The target is a putative transcriptional regulator from Yersiniaceae: MSDKQVRDYDKFMLRLPDGMRDSIADLAKKHGRSMNAQIVHILEEYITPPKVDDMPYLTDAELKSSDKVQEWMNVLSEKISIIEKVVKKNFPE

The starting design is a 90-residue minibinder: SKLAKYKAERELKRIAREARKDPTPETEKKLNKALKKALKTGAVSDREAYLIKLQFYLAAVKKASSGEELKRAAQNIKFHAYGVKIELAQ

The two are predicted to dock like this:
Amino acid sequence: MSDKQVRDYDKFMLRLPDGMRDSIADLAKKHGRSMNAQIVHILEEYITPPKVDDMPYLTDAELKSSDKVQEWMNVLSEKISIIEKVVKKNFPE
Amino acid sequence: SKLAKYKAERELKRIAREARKDPTPETEKKLNKALKKALKTGAVSDREAYLIKLQFYLAAVKKASSGEELKRAAQNIKFHAYGVKIELAQ
């Protein structure tokens, strides 16, 4: 049996509480997306958690070394920026 | 005592490794208890405790299955990273 690959296969009627449609439309406009694209984006961010590359563990000896810890913290600072961007996208202020 | 310090350190290392492999509320609770003992006996410093928790929450970000789990782990990463920065400045 052929796969259901038509882009319209996963259609359904979505009923939203008062005000929610307008709130989503405002978000779509803010981000330059259609209403449908904005809804898909929100669902994808919730369903698919972001990938974060593995950070190496500090060994027991490295935990005691200020130089090794500082190097590790510099790498982490870049990862924190990525994580914060993803959180901000999912939970905008 | 010297023996209590050694035992607390060994237990903490085992629990921290297990928690990083399987970051759950249960392993988080076990880790917190082991850290309390290790801090009390002097087996680890405040900086080392922040770092161990930081590595745990990085593993939790990787395993997060919802936006709420991700947000919680990210908040804890930020908190414990700040703790490490303060301790490094001393």
């Amino acid at each position: 049996m052929s796969d259901k690959q038509v882009r319209d296969y996963d259609k359904f009627m979505l009923r939203l509480p008062d005000g929610m449609r307008d709130s989503i439309a405002d978000l779509a406009k803010k981000h330059g997306r259609s209403m449908n694209a904005q809804i898909v984006h929100i669902l994808e961010e919730y369903i698919t958690p972001p990938k974060v590359d593995d950070m190496p563990y500090l060994t027991d000896a490295e935990l005691k070394s200020s130089d090794k810890v500082q190097e590790w913290m510099n790498v982490l600072s870049e990862k924190i920026s990525i994580i914060e961007k993803v959180v901000k996208k999912n939970f905008p202020e | 005592s010297k023996l209590a310090k050694y035992k607390a350190e060994r237990e903490l290392k085992r629990i921290a490794r297990e928690a990083r492999k399987d970051p759950t509320p249960e392993t988080e609770k076990k880790l917190n208890k082991a850290l309390k003992k290790a801090l009390k006996t002097g087996a680890v410093s405040d900086r080392e405790a922040y770092l161990i928790k930081l590595q745990f929450y990085l593993a939790a970000v990787k395993k997060a299955s919802s936006g709420e789990e991700l947000k919680r782990a990210a908040q804890n990463i930020k908190f414990h990273a700040y703790g490490v920065k303060i301790e490094l400045a001393q």

Binder helices 3 and 4 cover a largely hydrophobic site that includes target L63, V69, W72, M73, L76, I80, I83 and V87, along with the target loop from P49 to L58. Binder helix 1 reaches target Y57 and D60. All structures and outcomes here are computed rather than measured. Edited residues are always the binder's, and the baseline is the best design so far.

## Design 1

With K13->R, E68->Q and I77->E, the predicted interface is far worse than the baseline's. No reliable pose emerges. In helix 4, I77 lies against target I80, so putting a charge there is a plausible cause, though the edits are not separated.

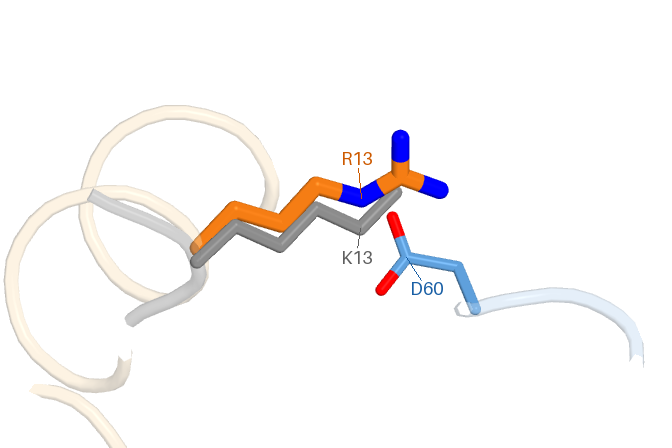
K13->R near target D60, overlaid on the earlier pose, with old side chains gray, new ones orange and target residues blue. Only one of the repeated predictions is pictured each time, with dashes for its possible hydrogen bonds; the text follows the consensus of the predictions, so the two can differ.

## Design 2

If we introduce K13->R, A64->H and K71->W, we see weaker predicted binding. R13 keeps the salt bridge to target D60, while loop residue H64 finds no lasting partner. W71 holds target F91 but loses V87, and K78 loses its salt bridge to target E84. The bulky indole may fit poorly here.

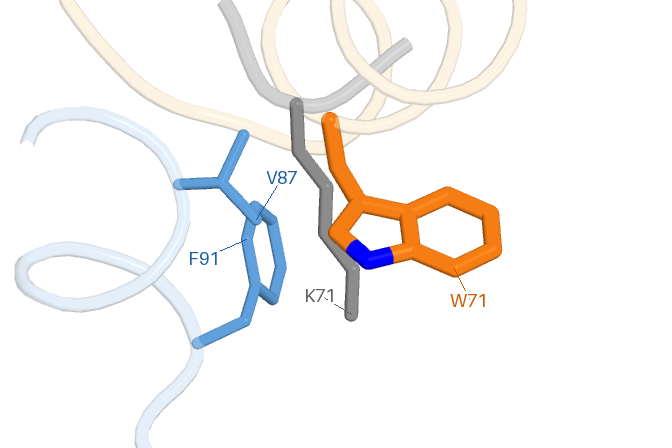
K71->W with target V87 and F91.

## Design 3

Judged against the baseline, V61->F, S65->E and L70->F improve predicted binding. In helix 3, F61 adds target V87 to its contacts with V52 and I83. In helix 4, F70 trades target V87 for P49 and F91 while keeping P50. Aromatic rings pair well with proline, which may help. E65 makes no stable contact. This becomes the baseline.

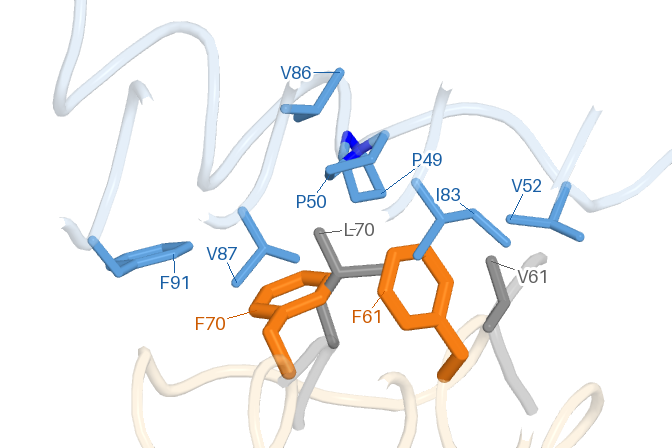
L70->F and V61->F among target P49, P50, V52, I83, V87 and F91.

## Design 4

Applied together, R47->Y, L51->H and F70->L are predicted to be severely detrimental. The model cannot place the binder reliably. The edits remove R47's hydrogen bonds to target L63, K64 and S66, put a polar ring where L51 meets target L63, V69 and W72, and undo F70. Any of these could contribute.

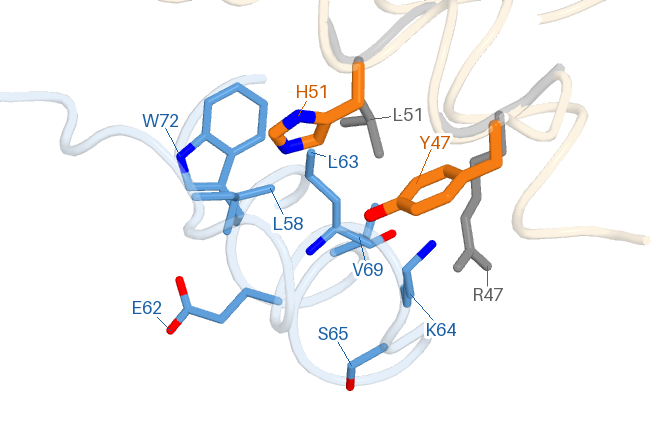
R47->Y and L51->H, overlaid on the earlier pose, near target L63, K64, V69 and W72.

## Design 5

The binder is changed by E9->Q, L54->I and A59->K, with no net effect on predicted binding. Like leucine, I54 rests against target W72 and L76, suggesting that either hydrophobic shape fits. Q9 and K59 have no consistent partners. The baseline stays.

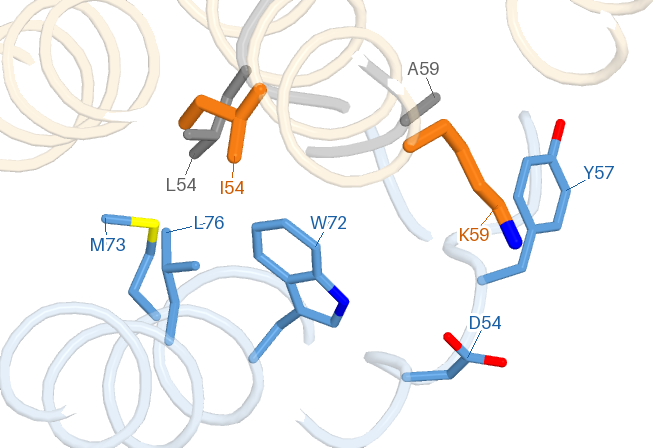
L54->I and A59->K near target Y57, W72 and L76.

## Design 6

With Q55->Y, F61->M and V84->I, the predicted interface is worse. Y55 keeps glutamine's contacts with target Y57, L58 and W72, and I84 still meets target M73. M61 loses target V87, and farther away E48 loses its salt bridge to target K64. No single cause stands out.

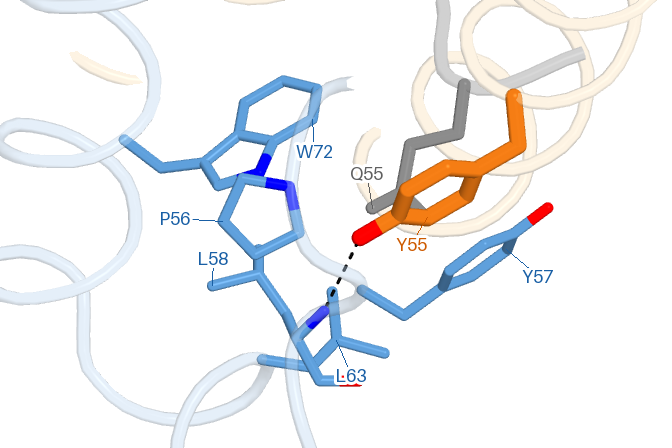
Q55->Y with target Y57, L58 and W72.

## Design 7

If we introduce R47->F and Q55->E, predicted binding is much weaker. There is no dependable pose. Phenylalanine cannot make arginine's hydrogen bonds, and glutamate brings a charge beside target W72 while giving up the amide that can donate to the target L58 backbone. Either could be costly.

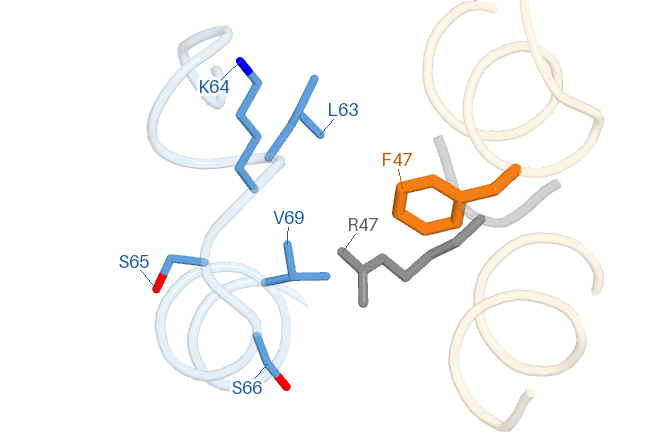
R47->F near target L63, K64 and S66.

## Design 8

Judged against the baseline, K13->L and F61->V strengthen predicted binding. L13 stays against target D60 without the salt bridge, and V61 only grazes target V52, M55 and I83. Binder L51 and L58 gain contacts with target L58 and M55, respectively, but they also do so in Design 6, so the contacts leave the gain unexplained. Both edits carry forward.

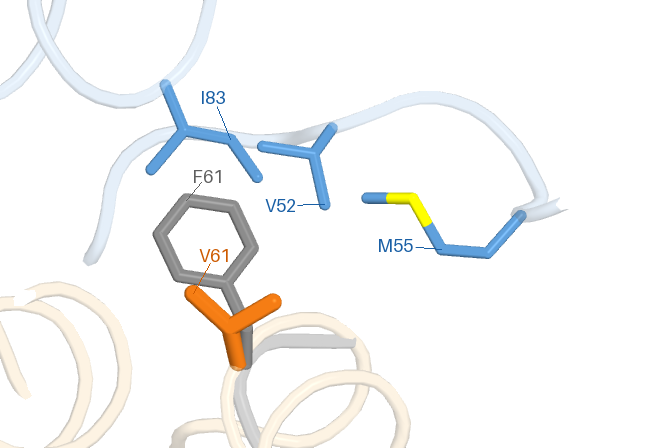
F61->V near target V52, M55 and I83, with the old binder overlaid on the new pose.

## Design 9

For this binder, L13->D, R20->Y and K78->Y are predicted to be highly detrimental. No trustworthy pose remains. D13 would put a negative charge beside target D60, so repulsion is a reasonable guess. R20 and K78 have only marginal contacts in the baseline, though their replacements could also interfere.

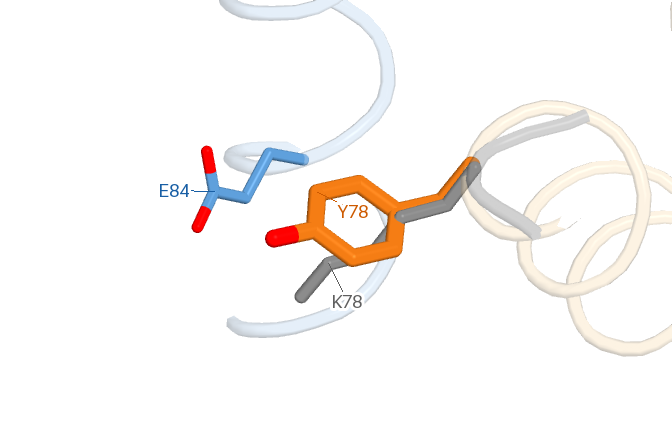
K78->Y near target E84.

## Design 10

The edits are R47->M, S66->T and N76->Q, and predicted binding is essentially unchanged. M47 swaps hydrogen bonds to target L63, K64 and S66 for nonpolar contact with target V69, perhaps an even trade. T66 loosens the contact with target Y46, and position 76 stays unengaged. The baseline stays.

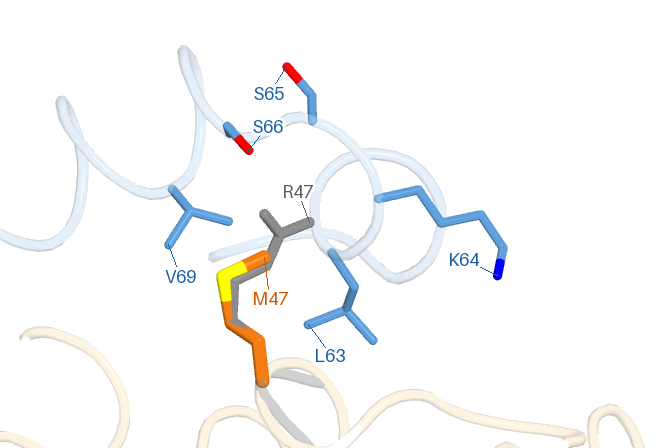
R47->M near target L63, K64, S66 and V69.

## Design 11

With L54->A, E65->R and E68->D, the predicted interface is poorer. A54 no longer reaches target W72 and L76, and binder L58 loses both as well. Positions 65 and 68 only brush the target beforehand, so the lost hydrophobic packing is the likeliest explanation.

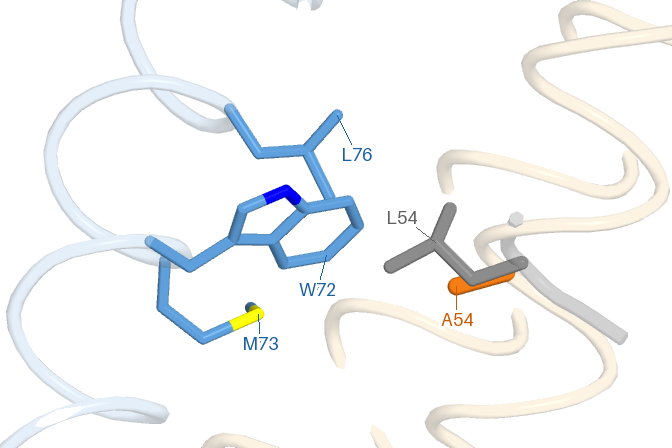
L54->A with target W72, M73 and L76.

## Design 12

If we introduce L51->A, Q55->M and K62->E, we see tighter predicted binding. Of leucine's four target partners, A51 keeps only W72. M55 replaces a backbone hydrogen bond with nonpolar contacts across target Y57, L58 and W72.

E62 gives up lysine's salt bridge to target D54 but forms hydrogen bonds to target Y57 and the backbone of target D54 and M55. A carboxylate accepts well from backbone amides, which may explain its fit in this acidic loop. The three edits share the credit and make the new baseline.

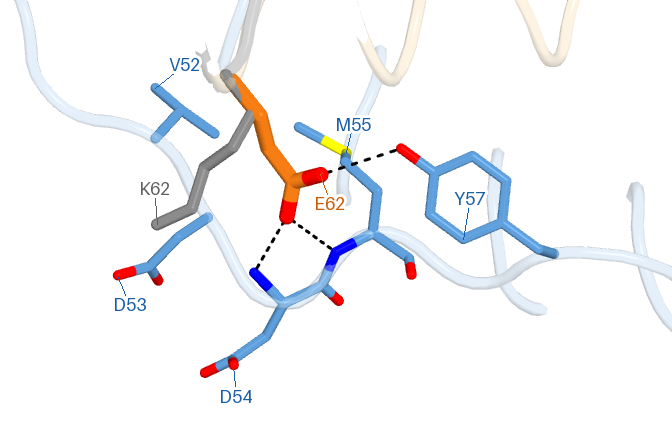
K62->E with target D53, D54, M55 and Y57.

## Design 13

Judged against the baseline, R47->M, A59->S and S66->T leave predicted binding about level. M47 again moves to target V69. S59 keeps alanine's contact and backbone hydrogen bond with target Y57, and T66 remains peripheral. None is kept.

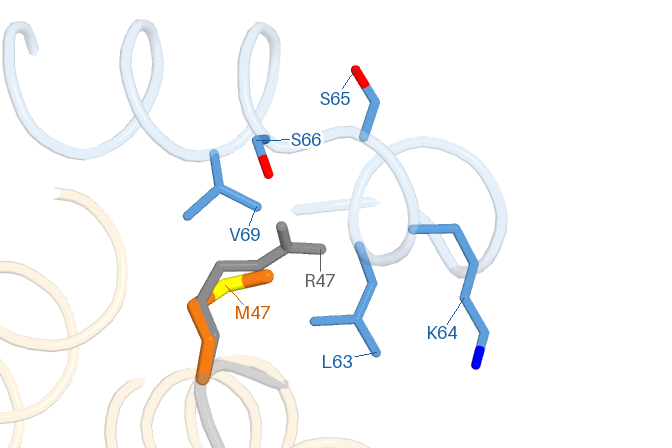
R47->M beside target L63, K64 and V69.

## Design 14

Applied here, K2->L and E68->A are predicted to be neutral. Position 2 makes no lasting contact either way. A68 loses target Y46, and E62 drops its bond to the target M55 backbone, apparently at little cost. The baseline stays.

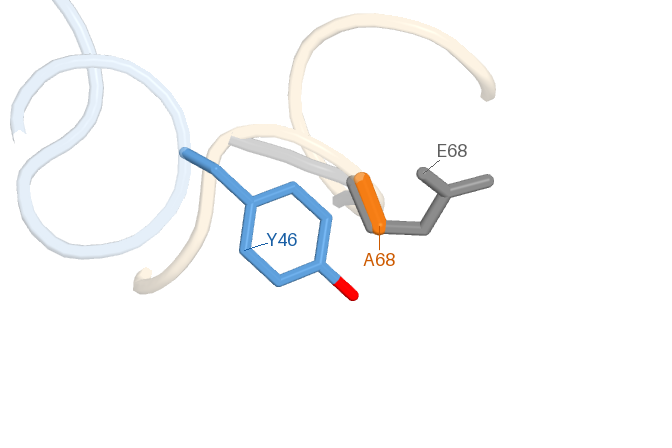
E68->A near target Y46.

## Design 15

The binder is changed by R47->K, E62->D and A64->P, and predicted binding suffers. K47 bonds to target S66 instead of the L63 and K64 backbone. D62 pairs with target K79 and loses the loop hydrogen bonds, perhaps because it is one carbon shorter. P64 loses target P49, and nearby G67 loses its backbone bond to target Y46. Any of these losses could matter.

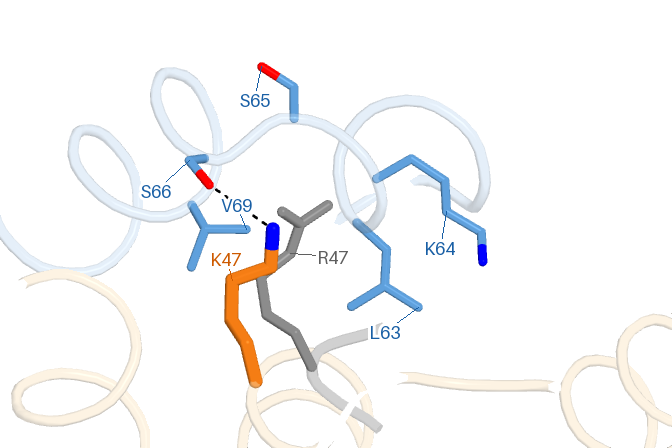
R47->K near target L63, K64 and S66.

## Design 16

With R47->M and E68->A, the predicted interface roughly equals the baseline's. M47 settles against target V69 and A68 only skims target Y46, so neither charge seems necessary. Neither edit is kept.

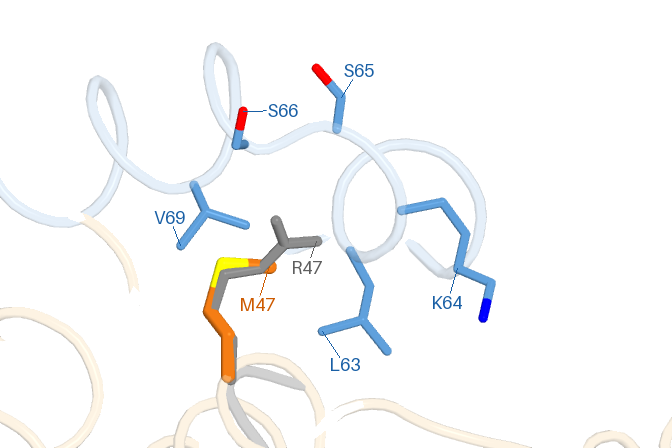
R47->M with target K64, S66 and V69.

## Design 17

If we introduce R47->M and S66->T, predicted binding holds steady. M47 makes its usual contact with target V69, and T66 leans on target Y46 while G67 loses its backbone bond there. The baseline stays.

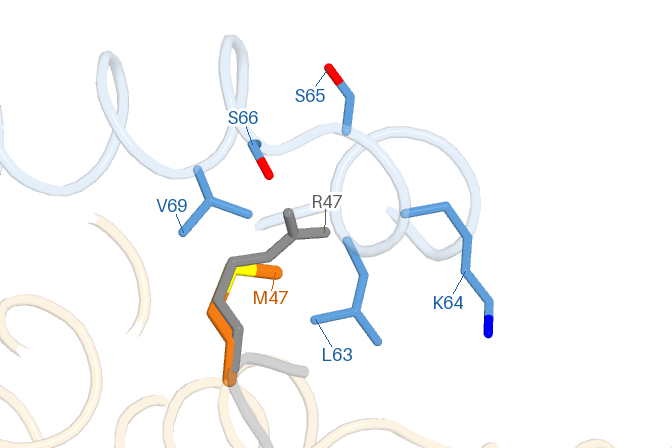
R47->M among target L63, S66 and V69.

## What the predictions favor

Design 12 is the best overall, with a confidently modelled interface and far better predicted binding than the start: SKLAKYKAERELLRIAREARKDPTPETEKKLNKALKKALKTGAVSDREAYAIKLMFYLAAVEKAESGEEFKRAAQNIKFHAYGVKIELAQ

It carries K13->L, L51->A, Q55->M, K62->E, S65->E and L70->F, with position 61 back to valine.

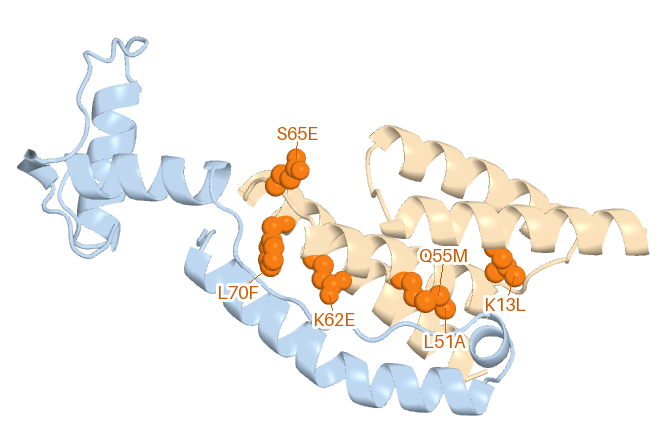
The final complex, with the target pale blue, the binder pale orange and side chains that differ from the start as orange spheres.

The predictions favor a hydrophobic face on binder helix 3: leucine or isoleucine at 54 against target W72 and L76, supported by M55 and L58, with alanine sufficient at 51. In helix 4, binder F70 covers target P49, P50, V52, I83, V86 and V87, while binder I77, V84 and L88 meet target I80, M73 and V69, respectively.

At the edges, they favor glutamate at binder 62 for the target loop backbone, and leucine at 13, with binder R17 supplying the salt bridge to target D60. Binder 47 accepts either hydrogen-bonding arginine or flexible, nonpolar methionine.

Designs fare worse in the predictions with aromatics at binder 47, acids at 13, 55 or 77, alanine at 54, or aspartate at 62. Each comes with other edits, so treat these as suspects to avoid rather than proven causes.